Target, a PaaI family thioesterase: MSAPTSAAADWLGIEVSSAAGGEATLEMPTRPEMGNRAQVVHGGFIALLADSAMGRAMSTLLPEGERHFSFDLKMSFIATARIGERLRGVARVLHRGRRTGVAECRVEGEDGRLVATSTATFIVFLPSKDS
Starting binder, a 71-residue minibinder: SSREALEIIKAGLENSKREQRENGKSPNQKAVLIITIGKKQEVIDELEKVADDPELMQEVKDLREELKSLS

Computed backbone of the complex, before any changes:
Amino acid sequence: MSAPTSAAADWLGIEVSSAAGGEATLEMPTRPEMGNRAQVVHGGFIALLADSAMGRAMSTLLPEGERHFSFDLKMSFIATARIGERLRGVARVLHRGRRTGVAECRVEGEDGRLVATSTATFIVFLPSKDS
Amino acid sequence: SSREALEIIKAGLENSKREQRENGKSPNQKAVLIITIGKKQEVIDELEKVADDPELMQEVKDLREELKSLS
């Protein structure tokens, strides 16, 4: 059974290729709606892929019922990605504190080219008593 | 604790202000800022659900207003 998805993840077409041990690889096809007139993928979609991959990596280290939210996403855009490419987000957790986490992600193009790098900081909330 | 989460988010907000000043306004980086502001709003929503201290709740409200000034 694949990991749970959200409506936004479904719209983006994000698929989880692997997720375990503080690591995750996600893939995202790119569609014309994600690009500019030159068929270059808007960086916001690349950032959303990276954020999703890092969040999935965090989920692999959290006990059931603990929720996490990223709040400090940083991106370095290295190369352009063109509409039609299938992008890969390769993420890993760098640090897992008591209530925090830090992860990084590489976004790769279809040919393995480095498209972007990213880091994010996460806050972890313990399960609610009522949930 | 909720206090720990609040302080971390405060630091992240200051980072966002600094990055906005330093990194200019490329379309890609503007998109990142918009995403990050939305993520901070989600964390603030979660803090409000668990805050049971009036002083903490007021600080959460102040932080929410400060975040609006960035967007």
């Amino acid at each position: 059974m694949s990991a749970p998805t959200s409506a936004a993840a479904d719209w983006l077409g994000i698929e989880v290729s692997s997720a375990a041990g503080g690591e995750a690889t996600l893939e995202m096809p790119t569609r014309p709606e994600m690009g500019n007139r030159a068929q270059v993928v808007h960086g916001g979609f690349i950032a959303l892929l990276a954020d999703s991959a890092m969040g999935r990596a965090m989920s692999t280290l959290l006990p059931e019922g603990e929720r996490h939210f990223s709040f400090d996403l940083k991106m370095s855009f290295i190369a352009t990605a063109r509409i039609g490419e299938r992008l890969r987000g390769v993420a890993r957790v760098l640090h897992r504190g008591r209530r925090t986490g830090v992860a990084e992600c590489r976004v790769e193009g279809e040919d393995g080219r480095l498209v972007a790098t990213s880091t994010a900081t996460f806050i972890v909330f313990l399960p609610s008593k009522d949930s | 604790s909720s206090r720990e989460a609040l302080e971390i988010i405060k630091a992240g907000l200051e980072n966002s202000k600094r990055e906005q000043r330093e990194n200019g306004k490329s379309p890609n980086q503007k998109a990142v800022l918009i995403i990050t502001i939305g993520k901070k709003q989600e964390v603030i929503d979660e803090l409000e659900k668990v805050a049971d201290d009036p002083e903490l709740m007021q600080e959460v409200k102040d932080l929410r207003e400060e975040l609006k000034s960035l967007s």

PaaI-type thioesterases are hotdog-fold enzymes that cleave thioester bonds. All structures and outcomes below come from computer modelling of the interface; nothing has been measured.

The site on the target mixes grease and charge. Its strands supply Phe69, Phe77, Ile123 and Phe125, and a neighbouring loop adds Phe71 and Leu73. Around them sit basic residues (Arg67, Arg98, Arg99, Lys74) and acidic ones (Asp51, Asp72). A helix offers Gly43, Gly44 and Leu48, where there is little side chain to meet.

The binder covers this site with its first two helices. On helix 1, Glu4 pairs with the target's Arg98, Ile8 and Ile9 lie on Phe71, and Glu19 sits between Lys74, which attracts it, and Asp72, which repels it. On helix 2, Asn28, Gln29, Thr36 and Lys40 hydrogen-bond to the target's backbone, Lys39 pairs with Asp51, Glu46 pairs with Arg67, and Val32, Val43 and Leu47 fill greasy ground. This binder is the first template. Each step mutates the current template, and a variant replaces it only if it is predicted to be better.

### Step 1: Glu4Asp/Gly12Val

What happens when the acid at position 4 gets shorter and the glycine at position 12, also on helix 1, gains a small greasy side chain? The pair is predicted to be tolerated, with no real change, and the template stays. Glu4 pairs with the target's Arg98; Asp4 pairs with Arg99 instead. Gly12 only grazes Phe71, and Val12 finds no steady partner. Keeping the negative charge near two arginines probably helps explain the neutral result, though the two mutations are not separated.

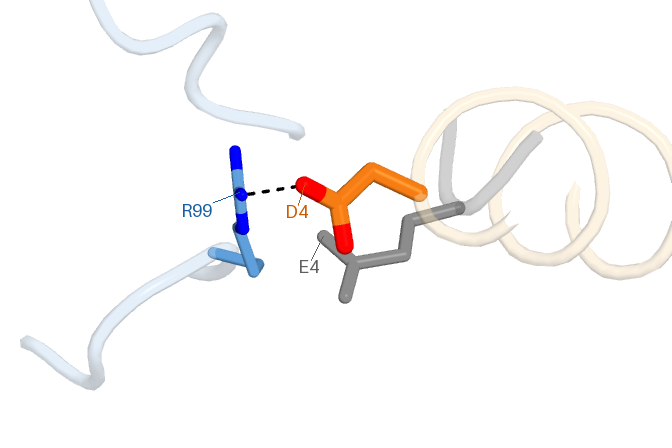
Glu4Asp, with the old side chain in gray, the new one in orange and the target's Arg99 in blue. Each close-up shows one of several predicted models, with close polar atoms joined by dashes; the text counts only contacts that most of the models share.

### Step 2: Lys39Ile

Can a greasy side chain replace the lysine at position 39 in helix 2? This mutation is predicted to be damaging, so the template is kept. Lys39 forms a salt bridge with the target's Asp51 and lies against Ser70. The model finds no reliable placement for the variant, so its new contacts can't be read. The likely reason is that isoleucine has no charge to offer Asp51.

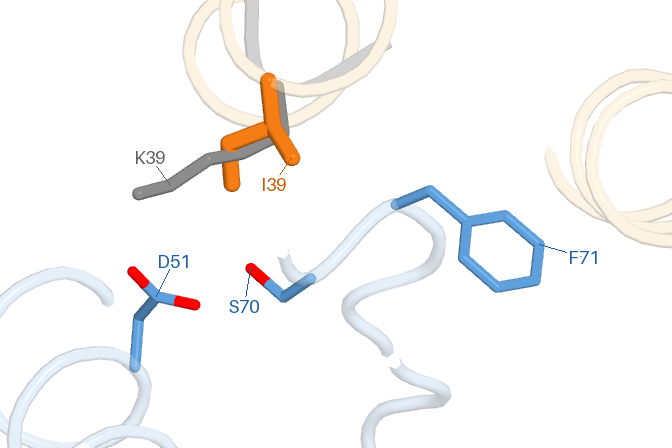
Lys39Ile beside the target's Asp51, Ser70 and Phe71.

### Step 3: Gln29Thr/Lys39Tyr

Suppose position 39 takes a tyrosine, while Gln29, earlier on the same helix, becomes the shorter threonine. How does the pair fare? It too is predicted to be damaging, and the template stands. Gln29 hydrogen-bonds to the backbone of the target's Met75 and packs against Phe77, while Lys39 holds Asp51. Again no trustworthy pose emerges. Tyrosine, like isoleucine, lacks lysine's positive charge, which may contribute, but the share owed to Gln29Thr is unknown.

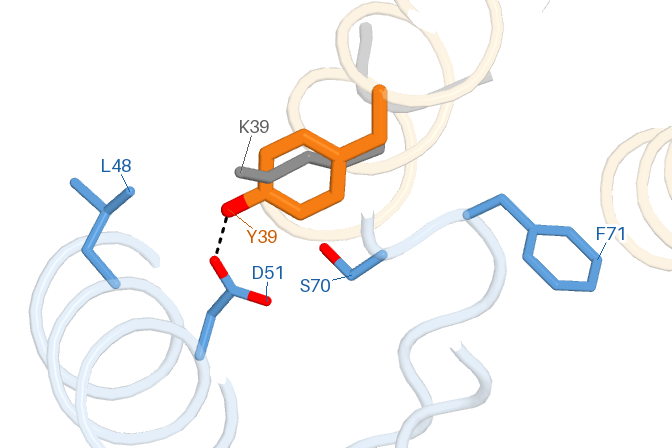
Lys39Tyr, with the target's Leu48, Asp51, Ser70 and Phe71.

### Step 4: Asn15Asp

Asn15, on helix 1, lies at the edge of the site and only brushes the target's Asp72. What does a negative charge do there? The mutation is predicted to be tolerated: the variant ranks level with the template, which remains. Asp15 now sits near Asp72, and two like charges should repel. Any such cost seems small, perhaps because this position makes little contact to begin with.

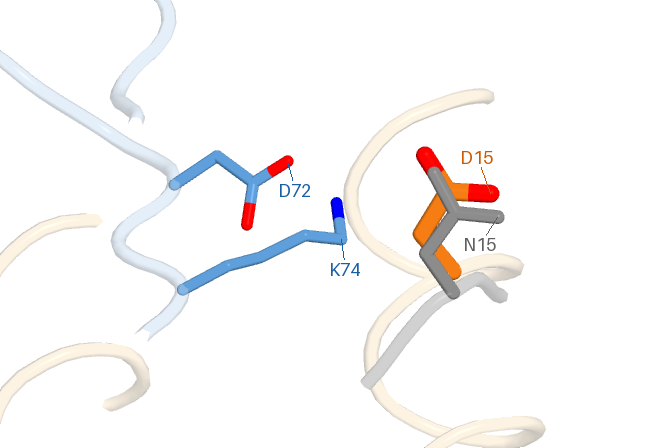
Asn15Asp near the target's Asp72 and Lys74.

### Step 5: Leu47Arg

Leu47, on helix 2, rests on the target's Phe125. Will an arginine do the same job? No: the mutation is predicted to be damaging, and the template is unchanged. The variant has no dependable pose, so the fate of the new side chain is unclear. A plausible reading is that a charged group is a poor substitute for a greasy one against phenylalanine.

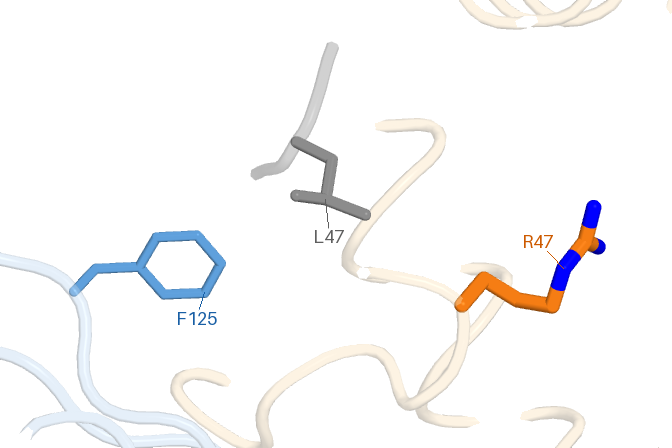
Leu47Arg, laid onto the earlier design's pose, with the target's Phe125.

### Step 6: Glu46Ala

What does Glu46, one position earlier on helix 2, contribute? Cutting it back to alanine is predicted to be damaging, and the template carries on as before. Glu46 makes a salt bridge with the target's Arg67 and also packs against Phe69 and Phe125. The model can't place the variant with confidence, but alanine has neither the charge for Arg67 nor the length to cover much of the phenylalanines, which probably accounts for the loss.

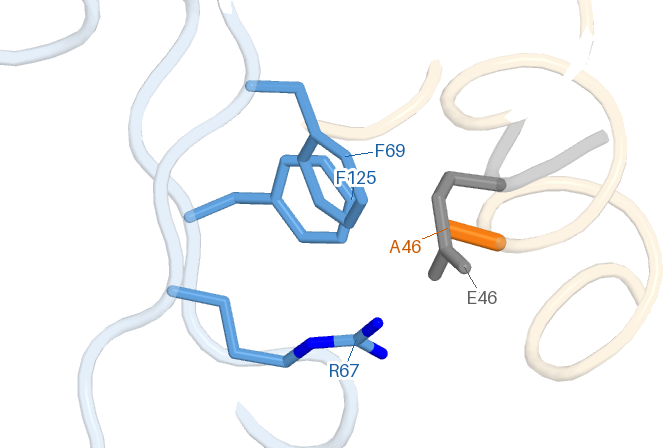
Glu46Ala beside the target's Arg67, Phe69 and Phe125.

### Step 7: Lys40Phe

Lys40, on helix 2, lies along the target's Phe71 and hydrogen-bonds to that residue's backbone. Is an aromatic ring a fair exchange? Lys40Phe is predicted to be strongly advantageous, a large gain, and the variant becomes the template. The hydrogen bond goes, while the packing on Phe71 remains, now ring against greasy ring. That match in character is the likeliest reason. Elsewhere, Ser1 gains a backbone hydrogen bond to Arg99 and Glu42 packs on Phe69, while Ile9 loses its hold on Phe71 and Thr36 its hydrogen bond to the backbone of Leu73.

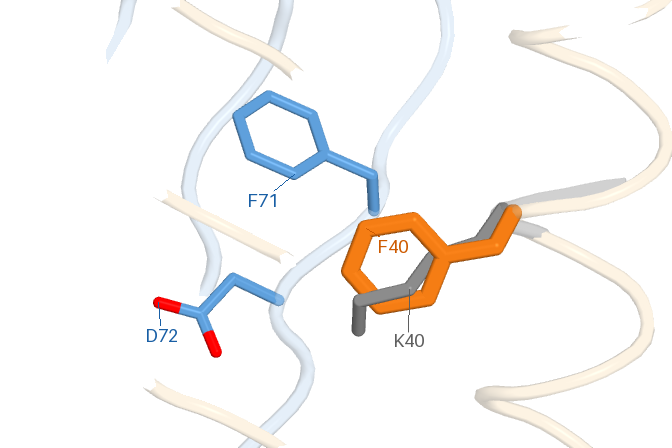
Lys40Phe, with the target's Phe71 and Asp72.

### Step 8: Leu33Ala/Val43Ala

How much do two greasy side chains of helix 2 matter if both shrink to alanine? Together, these mutations are predicted to be damaging, and the template holds. Val43 packs on the target's Phe69 and Phe71; Ala43 merely skims Phe69, Ile123 and Phe125. Leu33 has no steady contact with the target before or after. Lost greasy surface at position 43 is a reasonable suspect, but Leu33Ala could also do harm within the binder itself, and this pair can't tell them apart.

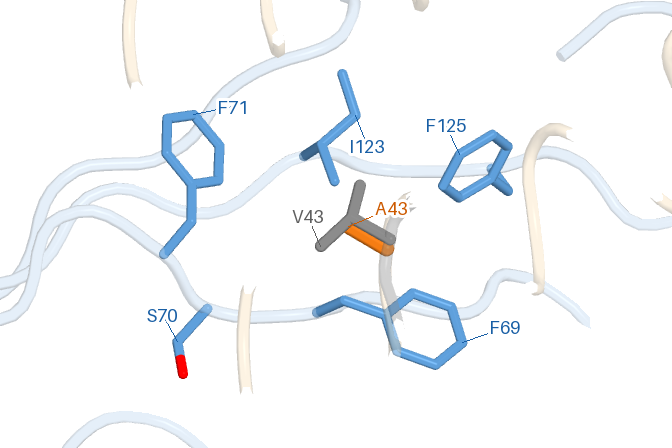
Val43Ala, with the target's Phe69, Ser70, Phe71, Ile123 and Phe125.

### Step 9: Ala5Gly/Glu19Trp

On helix 1, Ala5 becomes glycine and Glu19 becomes tryptophan. Does the pair help or hurt? It is predicted to be advantageous, and the variant is the new template. Glu19 has a salt bridge with the target's Lys74 but also sits close to the like-charged Asp72. Trp19 gives up both and still packs on Lys74. Position 5 makes only light contact either way, while Glu4 adds a salt bridge with Arg99 and Ile9 packs on Phe71 again. Relief from the repulsion may contribute, but neither mutation can claim the gain alone.

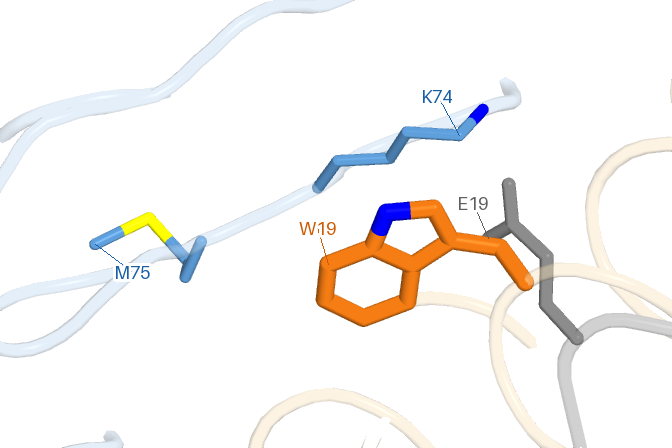
Glu19Trp beside the target's Lys74 and Met75.

### Step 10: Gly12Met

Gly12 faces the target's Phe71 and Asp72 with almost nothing. Does a long, greasy methionine make use of the space? It is predicted to be severely damaging, and the template stays put. Met12 does gain contacts, packing on Phe71, Asp72 and Thr121. Yet Ile8 and Ile9 both lose their packing on Phe71, and Glu42 leaves Phe69. The added bulk probably disturbs neighbours that already serve the site, so new contacts come at the expense of old ones.

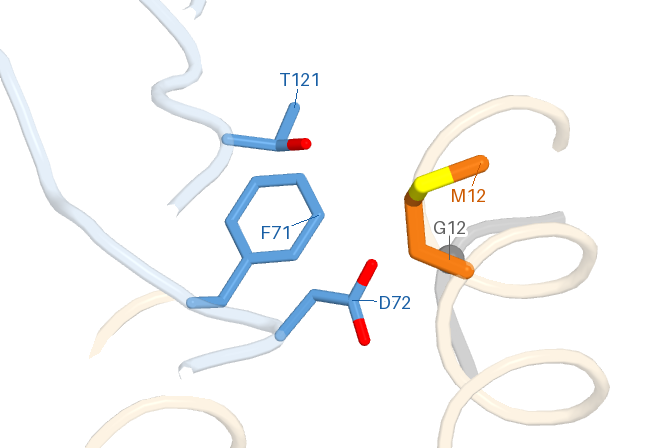
Gly12Met, with the target's Phe71, Asp72 and Thr121.

### Step 11: Leu47Ile

Position 47 returns, this time with a side chain of the same size and character but a different branching. Does shape matter here? Leu47Ile is predicted to be tolerated, neither better nor worse, so the template is retained. Ile47 packs on the target's Phe125 just as Leu47 does. Set beside the arginine of step 5, this suggests that the position asks for grease more than for one exact shape.

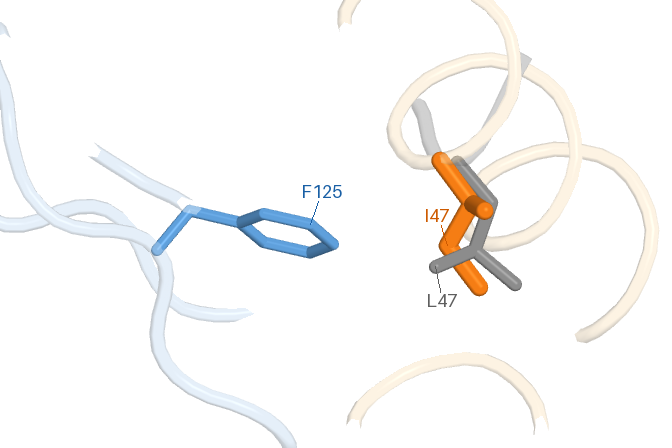
Leu47Ile against the target's Phe125.

### Step 12: Ser2Asp

Ser2 lies in the loop before helix 1 and has no steady contact with the target. What if it carries a negative charge? Ser2Asp is predicted to be advantageous, and the variant is adopted as the template. Asp2 forms a salt bridge with the target's Arg99, and Ile8 now packs on that arginine too, although Ser1 loses its backbone hydrogen bond there. Opposite charges meeting at a previously idle position is the simplest explanation.

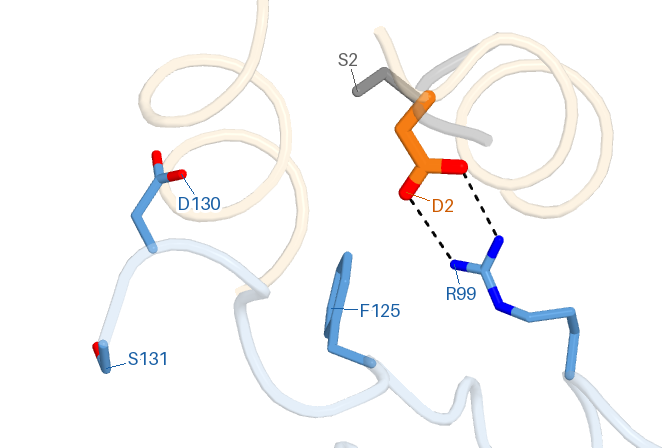
Ser2Asp, with the target's Arg99, Phe125, Asp130 and Ser131.

### Step 13: Ala31Leu/Glu42Asn

Both positions are on helix 2. Ala31 just touches the target's Gly44, and Glu42 packs on Phe69. Do a larger residue at the first and a neutral one at the second change the picture? The pair is predicted to be tolerated, and the template remains. Leu31 packs on Gly44, while Asn42 has no steady contact. One contact appears and another goes, but the pair doesn't show whether the two effects cancel or whether neither matters much.

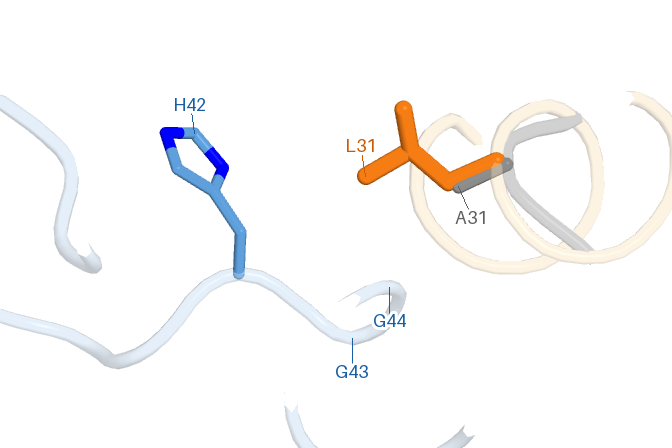
Ala31Leu, with the target's His42, Gly43 and Gly44.

### Step 14: Glu4Pro/Val43Ile

Can the template do without its acid at position 4 while position 43 gains a slightly larger greasy side chain? The combination is predicted to be tolerated, at no clear gain or cost, and the template is not replaced. Glu4 has salt bridges with the target's Arg98 and Arg99; Pro4 scarcely meets Arg99. Ile43 keeps Val43's packing on Phe69, Ile123 and Phe125 and adds Phe71. Asp2 may cover part of the missing charge, or Ile43 may offset it; the contacts don't decide.

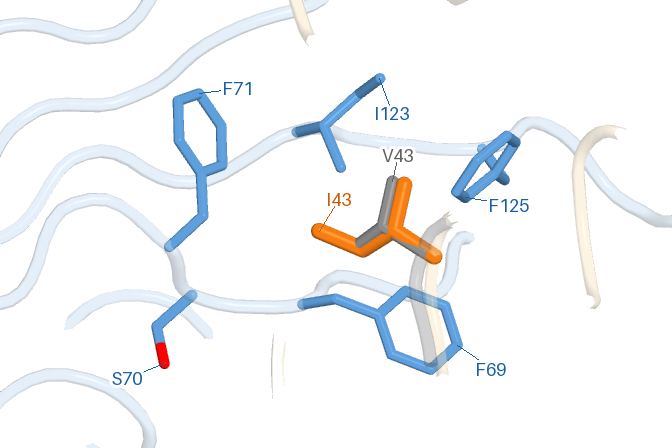
Val43Ile, with the target's Phe69, Ser70, Phe71, Ile123 and Phe125.

### Step 15: Glu4Asp/Gly5Lys

Here Glu4 shortens to aspartate again, and Gly5 beside it becomes lysine. What follows? The pair is predicted to be severely damaging, and the template is left as it is. Asp4 keeps a salt bridge with the target's Arg99, and Lys5 packs on Ile123 and Phe125. But Asp2 loses its salt bridge with Arg99, and Ile9 its packing on Phe71. A positive charge brought near Arg98 and Arg99 is the likelier culprit, since Glu4Asp is tolerated in step 1, though in a different template and alongside another mutation.

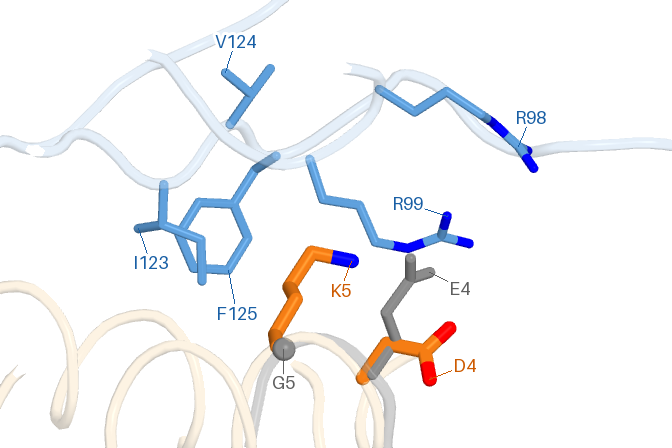
Glu4Asp/Gly5Lys, with the target's Arg98, Arg99, Ile123, Val124 and Phe125.

### Step 16: Ile8Trp/Lys39Phe

Do two large aromatic residues, one on each helix, gain from this greasy site? Ile8Trp with Lys39Phe is predicted to be severely damaging, and the template survives. Contacts are plentiful: Trp8 packs on the target's Phe71, Thr100, Val102, Thr121 and Ile123, and Phe39 lies over Asp51, Ser70, Phe71 and Leu73. However, Lys39's salt bridge with Asp51 is gone, as is Glu4's with Arg99. The lost charge at position 39 fits steps 2 and 3, but Trp8's part remains open.

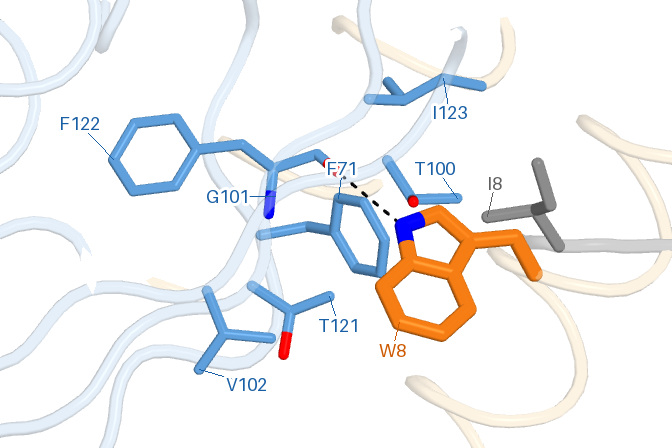
Ile8Trp, with the target's Phe71, Thr100, Gly101, Val102, Thr121, Phe122 and Ile123.

### Step 17: Gln20Tyr

Gln20, near the end of helix 1, has no steady contact with the target. Can a tyrosine find one? Gln20Tyr is predicted to be advantageous, and this variant becomes the template. Tyr20 hydrogen-bonds to the backbone of the target's Leu73, while Ile8 no longer packs on Arg99. A larger side chain that is still polar probably reaches a partner that glutamine doesn't.

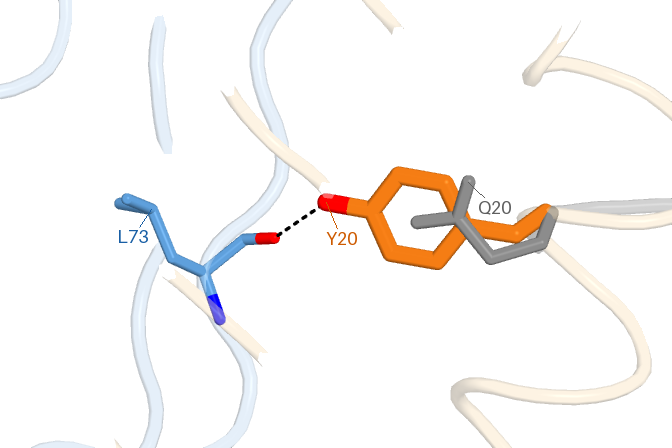
Gln20Tyr beside the target's Leu73.

### Step 18: Glu42Asn

What does Glu42Asn do by itself, without the Ala31Leu of step 13? It is predicted to be tolerated, and the template is unchanged. Glu42 packs on the target's Phe69, whereas Asn42 only grazes it. The position has no charged partner on the target, so losing the acid probably costs little.

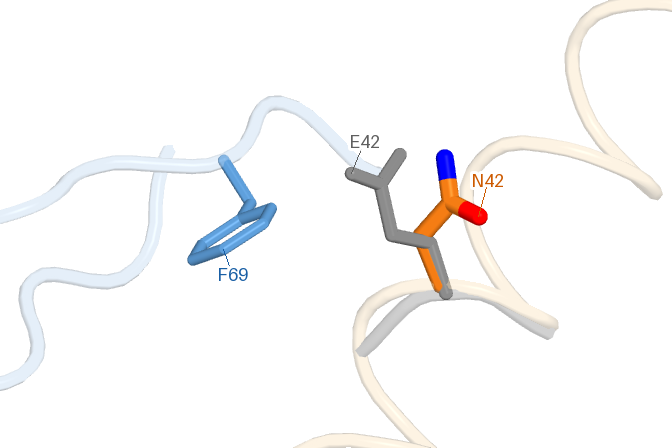
Glu42Asn, with the target's Phe69.

### The best design

The best design is the template from step 17. It carries Ser2Asp, Ala5Gly, Glu19Trp, Gln20Tyr and Lys40Phe, and is predicted to be far better than the starting binder.

Best design: SDREGLEIIKAGLENSKRWYRENGKSPNQKAVLIITIGKFQEVIDELEKVADDPELMQEVKDLREELKSLS

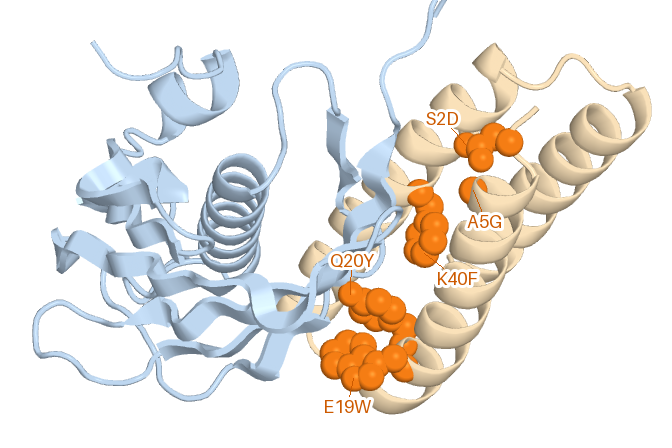
The whole complex, with the target in pale blue, the binder in pale orange and the side chains that differ from the start as orange spheres.

### What this target wants from a binder

The predictions favor a binder that matches charge with charge and grease with grease. Position 39 is the clearest case. Lysine faces the target's Asp51, and isoleucine alone is damaging there; tyrosine and phenylalanine also fail, though each comes with a second mutation. Glu46, opposite Arg67 and between Phe69 and Phe125, is another side chain to keep.

Against the phenylalanines, position 40 favors an aromatic ring over lysine. Position 47 accepts leucine or isoleucine but not arginine. Position 43 appears to want valine or isoleucine rather than alanine, with the caution that each was tried alongside another mutation.

Near Arg98 and Arg99, an acid at position 2 is favored. The acid at position 4 looks less critical, since aspartate and even proline are tolerated in some pairs. Lysine at position 5 is best avoided, though its effect is not isolated. Further along helix 1, tyrosine at position 20 is favored, and tryptophan at 19 belongs to a helpful pair.

Extra contact is not a goal in itself. Methionine at position 12 touches more of the target and is still predicted to be much worse, so bulk that displaces Ile8 and Ile9 from Phe71 should be avoided. Positions 15 and 42 tolerate the changes tried and offer some freedom for other needs.